Engineer: A phenylalanine on one of the target's helices stands out in this binding site. The target is a GGDEF domain-containing protein from a candidate division Zixibacteria bacterium, and its partner is a 66-residue minibinder.

Target sequence: MNNVSVRLGTDSSFFERVGLELKRAERYRLFVSLIVLDLSFVRSVNRDQSPQLLGDLLQVVRENIRVIDNVSALADHRVALLLPETSRQGAEIAARRLSELIRSSLTQQTSGRIDDTIPLEMVSYPDAAGAKTVTDFLQELSEQSRN

Starting binder: EDDDDRDVTVYVYYSPDDDDDDDRYWVLVIVIVRYRDGDGRFRIRVVPFIALLTEEEFEELLRSLQ

Predicted starting complex, target first:
Amino acid sequence: MNNVSVRLGTDSSFFERVGLELKRAERYRLFVSLIVLDLSFVRSVNRDQSPQLLGDLLQVVRENIRVIDNVSALADHRVALLLPETSRQGAEIAARRLSELIRSSLTQQTSGRIDDTIPLEMVSYPDAAGAKTVTDFLQELSEQSRN
Amino acid sequence: EDDDDRDVTVYVYYSPDDDDDDDRYWVLVIVIVRYRDGDGRFRIRVVPFIALLTEEEFEELLRSLQ
């Protein structure tokens, strides 16, 4: 059963900032990157405290990015990072650094070890590597699920 | 009964590209896919897309998501 729920964003300062930075990038021929980090593993680490732990991690990220960068929580324990003036290569470097920072912070707060890799997805403007449409992506998933 | 269940939530954010005059939109789409893998474990994937779309392309995108 495919449930598709579409929400049209209107009153989110983060996404208004994304639009503004993309307009700047088009006008001035700059790069912009967006990274989505999957922090859902915090539910596996400590279910009862996962909202507090997620909030703590979000604050650590905020304290360790540039003033022009923006971070916001998304649904399902994801975190979005907007990196103006950052190519895909620069975003990969930032993602590695922030992943190491997150793992270090969790090790301090828990006695458990954290997996080596924090899942992430990224898209960069105007990088051609991220040009696939939403429709193509969904069709590829359907074909792959037939395994 | 053998079909894989998938729950897809799509957040669509847009801003008109209006400095000069046009009917285009900056569109950010965040697709959240909840699925069961081959081992039966629940998994979640979050995939962002950024596009500059004409009004016609934007309307077509929204129709394709319904």

How do they meet?

Analyst: That phenylalanine is target F15, which touches binder Y13, L28 and I30. The binder's first strand pairs with the target's N-terminal strand, while its second and third strands cover a largely hydrophobic surface that includes target L22, V36, V123 and F137. The structures are computed, and every effect on binding is a judgment from a model's assessment of the interface, with nothing measured.

Engineer: What does W26→F do, on the binder's second strand?

Analyst: Predicted affinity increases greatly, and this design becomes the current lead. Like the tryptophan, the phenylalanine lies against target L22, K23, E26 and Y125. What changes is that binder I50 and L52 now also reach target Y125. The smaller ring may let them settle closer while still covering the patch itself.

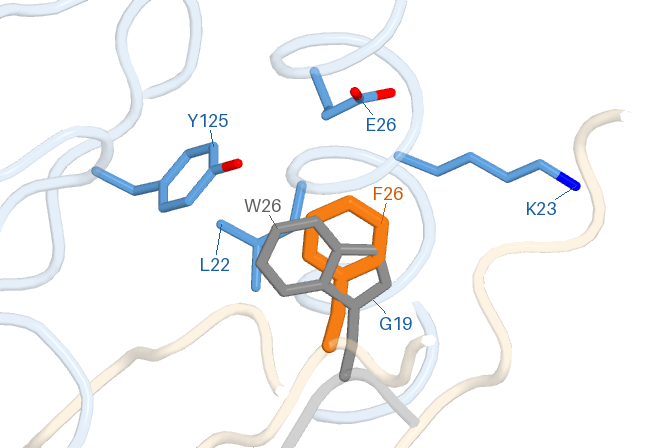
Binder W26→F, with the old side chain in gray, the new one in orange, and target G19, L22, K23, E26 and Y125 in blue. Each close-up shows one of several predicted models, with close polar atoms joined by dashes; some don't hold up in repeat predictions, and the text doesn't count them.

Engineer: With that mutation kept, what about F49→A on the binder's third strand?

Analyst: It brings a large decrease in predicted affinity. The phenylalanine spans target T133, V134 and F137, whereas alanine reaches only V134. Binder Y11 picks up contacts with target L74 and A75, but binder R34 and I44 lose target D76, and binder R6 loses its hydrogen bond to the backbone of target L141. A methyl group probably leaves too much hydrophobic surface uncovered, and the lead keeps F49.

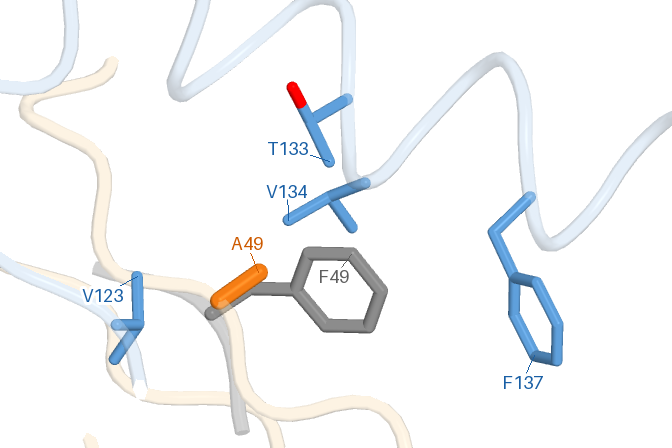
Binder F49→A beside target V123, T133, V134 and F137.

Engineer: How does D17→P fare, in the loop after the binder's first strand?

Analyst: Predicted affinity decreases sharply, so the aspartate stays. It sits near target E26, another negative charge, and proline removes that pairing without making a stable contact of its own. However, binder D22 now approaches the same glutamate, binder V47 loses target E121, and binder R6 loses its hydrogen bond. Proline restricts the backbone and lacks an amide hydrogen, so it may force an unfavorable loop shape.

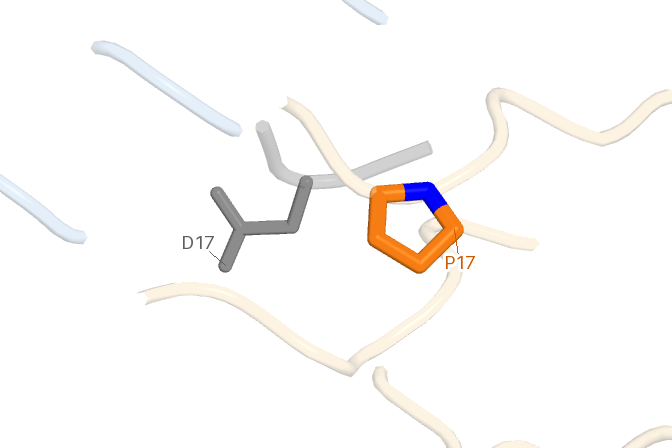
Binder D17→P, with the old binder overlaid on the new pose and no target residue near enough to draw.

Engineer: And L53→F, on the binder's third strand?

Analyst: There is a large decrease in predicted affinity, and the mutation is dropped. The leucine has no consistent contact with the target, while phenylalanine reaches target A131 and V134. Despite some other gains, the salt bridge from binder R45 to target E121 disappears, as do the backbone hydrogen bond from binder I44 to target R78 and the contact of binder V33 with target F137. The bulkier ring seems to gain its contacts at the expense of more useful ones.

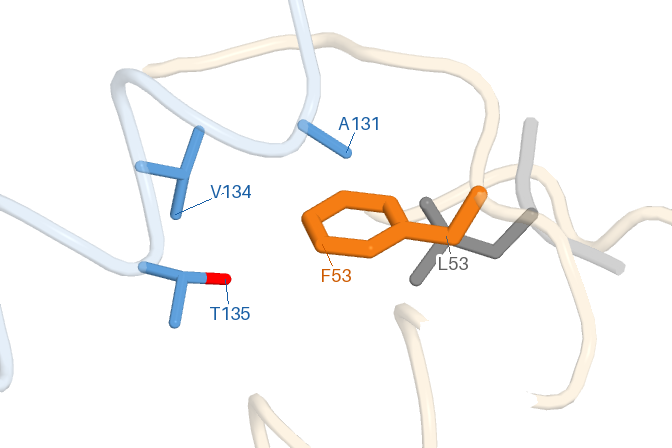
Binder L53→F with target A131, V134 and T135.

Engineer: What happens with R24→S on the binder's second strand?

Analyst: Predicted affinity decreases by a wide margin. In the current lead, the arginine forms a salt bridge with target E26, which short, neutral serine cannot replace. Binder L52 also comes away from target Y125, and binder V33 from target F137. The charge pair plausibly helps hold the binder against the target helix, and the arginine is retained.

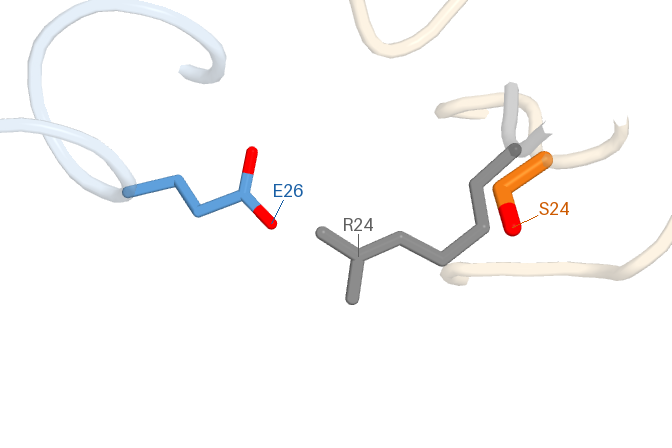
Binder R24→S and target E26.

Engineer: What does I50→S do on the binder's third strand?

Analyst: Predicted affinity decreases steeply, leaving the lead unchanged. Isoleucine nestles among target L22, V123 and Y125, and serine holds none of them. The binder shifts position, with its D7 and T9 engaging target R78, while its R24 loses target E26 and its F26 loses target L22. This suggests that the isoleucine is a hydrophobic anchor, a role a small polar side chain fills poorly.

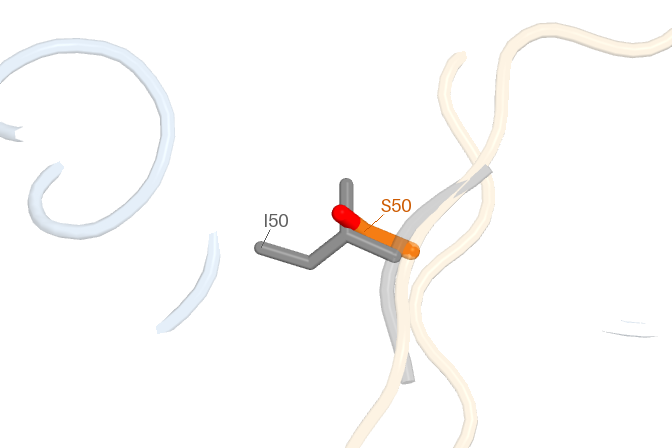
Binder I50→S, with the old binder superimposed on the new pose and no target residue close enough to show.

Engineer: How about S15→W, on the binder's first strand?

Analyst: Predicted affinity increases greatly. Serine only grazes target G19, but tryptophan lies across target F15, V18, G19 and L22. Binder R6 also comes to rest against target L141. Glycine has no side chain, so it probably leaves a hollow on the helix, bordered by hydrophobic residues, that a broad indole ring can fill. This design, carrying both W26→F and S15→W, becomes the current lead.

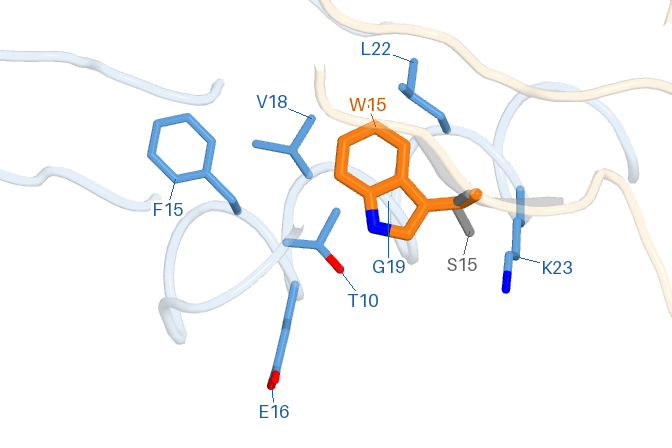
Binder S15→W with target residues including F15, V18, G19 and L22.

Engineer: From that lead, what does V46→I do on the binder's third strand?

Analyst: Predicted affinity decreases, so the valine stays. Valine touches target V36 and R78, whereas isoleucine keeps V36 and trades R78 for P119 and E121. Binder I32 picks up target R78, but binder I44 loses its packing and hydrogen bond there and exchanges target D76 for D38. Even one extra carbon appears to disturb the fit of this strand.

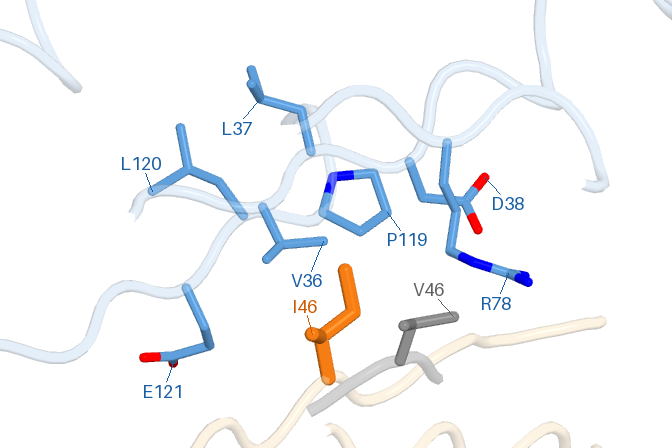
Binder V46→I among target residues including V36, D38, R78, P119 and E121.

Engineer: And S64→I, in the binder's helix?

Analyst: Predicted affinity is about the same, and the mutation is not carried forward. Either side chain only brushes target T135. Added hydrophobicity presumably offers little where so little of it can be buried.

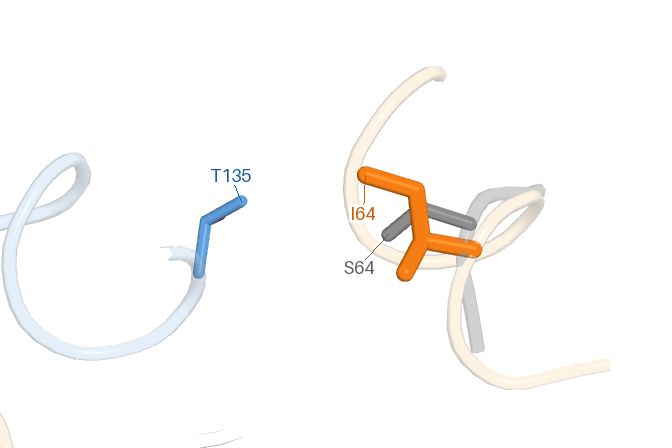
Binder S64→I near target T135.

Engineer: What comes of A51→E on the binder's third strand?

Analyst: It leaves predicted affinity essentially unchanged. Alanine has no lasting target contact, while the glutamate forms a hydrogen bond to the backbone of target V134. Binder L61 gains contact with that valine too, and binder L52 loses target E26. The cost of taking water away from a charged group may offset the new bond. The lead keeps alanine.

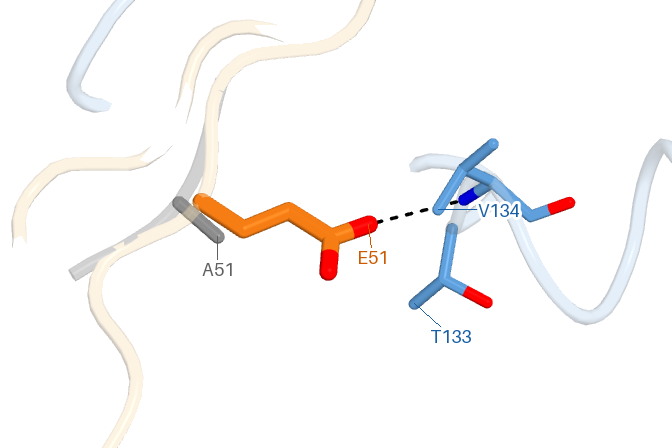
Binder A51→E beside target T133 and V134.

Engineer: What about R6→K, in the binder's N-terminal loop?

Analyst: Predicted affinity holds roughly level, and arginine remains. Lysine still rests against target L141 but lacks the arginine's hydrogen bond to its backbone, and binder V33 also loses that leucine. The bond seems dispensable, so its loss alone is unlikely to explain the earlier decreases.

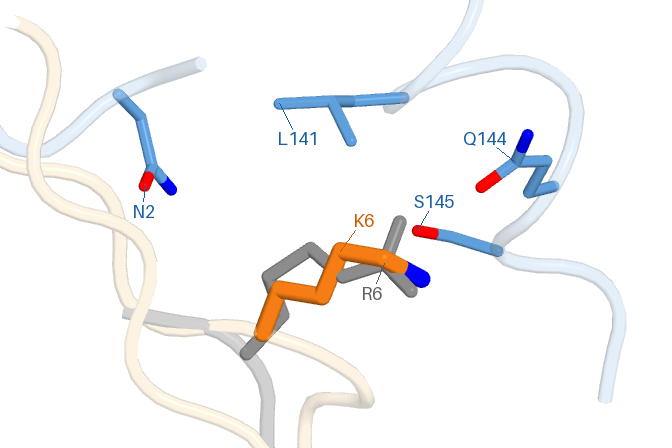
Binder R6→K with target N2, L141, Q144 and S145.

Engineer: How does V8→I fare on the binder's first strand?

Analyst: There is no appreciable change in predicted affinity, so the lead keeps valine. Both residues make backbone hydrogen bonds with target N3 and S5 and touch target V4. Isoleucine adds target N2, and binder T9 meets target R7. Strand pairing probably matters most here, and both beta-branched side chains suit it.

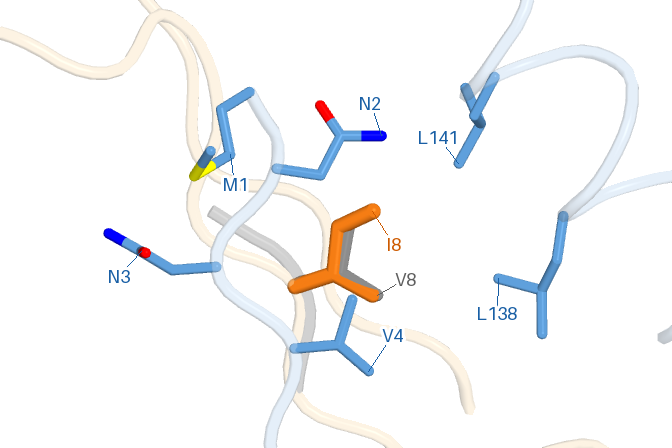
Binder V8→I with target M1, N2, N3, V4, L138 and L141.

Engineer: What does the charge reversal R34→E do on the binder's second strand?

Analyst: Predicted affinity stays about where it is, and the mutation is set aside. The arginine forms a salt bridge with target D76 in the starting design, but it has no stable target partner in the current lead, and neither does glutamate. That likely explains why the charge matters so little.

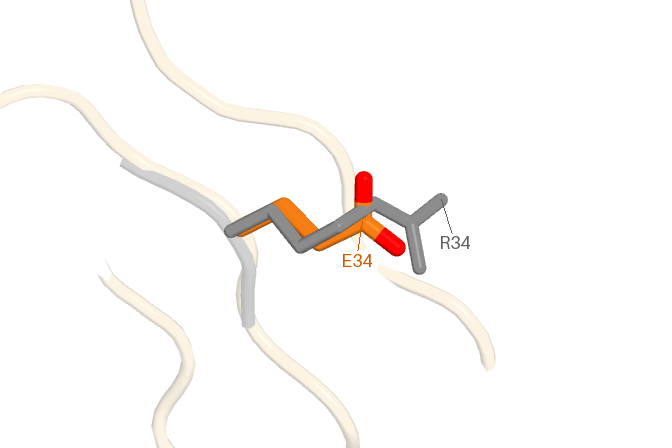
Binder R34→E, with no target residue near enough to appear.

Engineer: And V10→I, on the binder's first strand?

Analyst: Predicted affinity is much the same. The backbone hydrogen bonds with target S5 and R7 persist, as does the contact with target V6. Isoleucine also reaches target L138, while binder R6 stops leaning on target L141. The extra carbon seems to fit without a net benefit, and valine stays.

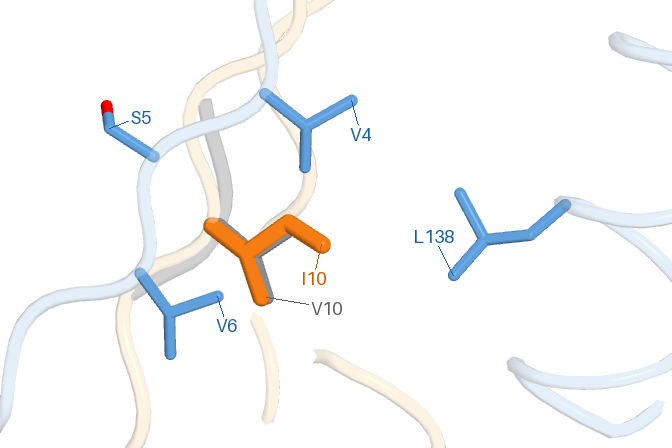
Binder V10→I alongside target V4, S5, V6 and L138.

Engineer: What happens with I44→V on the binder's third strand?

Analyst: Little changes in predicted affinity, and the lead keeps isoleucine. Valine gives up target D76 but preserves both the packing and the backbone hydrogen bond with target R78, which suggests that the arginine is the more important partner.

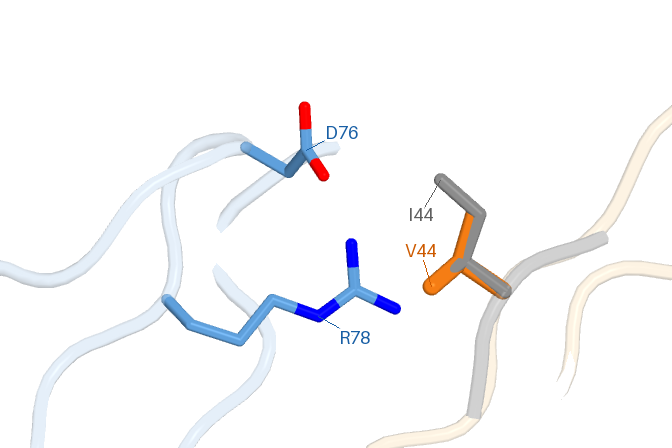
Binder I44→V with target D76 and R78.

Engineer: How about D17→N, in the loop after the binder's first strand?

Analyst: Predicted affinity is about unchanged, and the mutation is not adopted. In the current lead the aspartate has no regular target contact, and asparagine only skims target E26. Binder R6 loses its packing against target L141. Removing the charge does little here, which fits the idea that proline's penalty comes from the backbone, although the two mutations start from different leads.

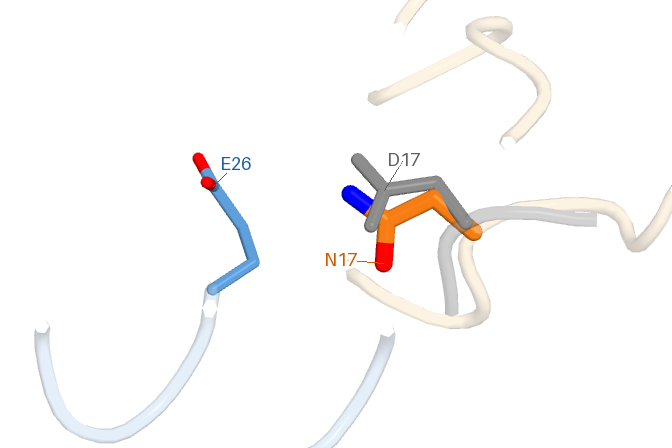
Binder D17→N near target E26.

Engineer: Which design comes out best overall?

Analyst: The one combining W26→F and S15→W. Its predicted affinity is far above that of the starting binder, and its interface is modelled with confidence.

Final binder: EDDDDRDVTVYVYYWPDDDDDDDRYFVLVIVIVRYRDGDGRFRIRVVPFIALLTEEEFEELLRSLQ

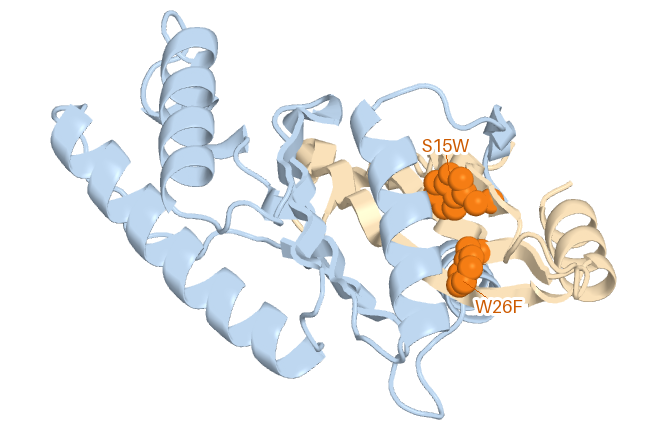
The whole final complex, with the target in pale blue, the binder in pale orange, and the side chains from S15→W and W26→F as orange spheres.

Engineer: So what does this target want from a binder?

Analyst: The predictions favor well-fitted hydrophobic side chains at the heart of the interface. On the binder, that means tryptophan at 15 over target F15, V18, G19 and L22, and phenylalanine in preference to tryptophan at 26, beside target L22 and Y125. They also favor keeping binder F49 against target V134 and F137, binder I50 against target L22, V123 and Y125, and the positive charge of binder R24 opposite target E26.

Binder positions 8, 10 and 44 make backbone hydrogen bonds and accept either valine or isoleucine, while 46 prefers valine. The mutations tried at binder 6, 34, 51 and 64 make little predicted difference. The predictions argue against small replacements at binder 24, 49 or 50, proline at 17, and extra bulk at 46 or 53, where new contacts come with the loss of the hydrogen bond to target R78.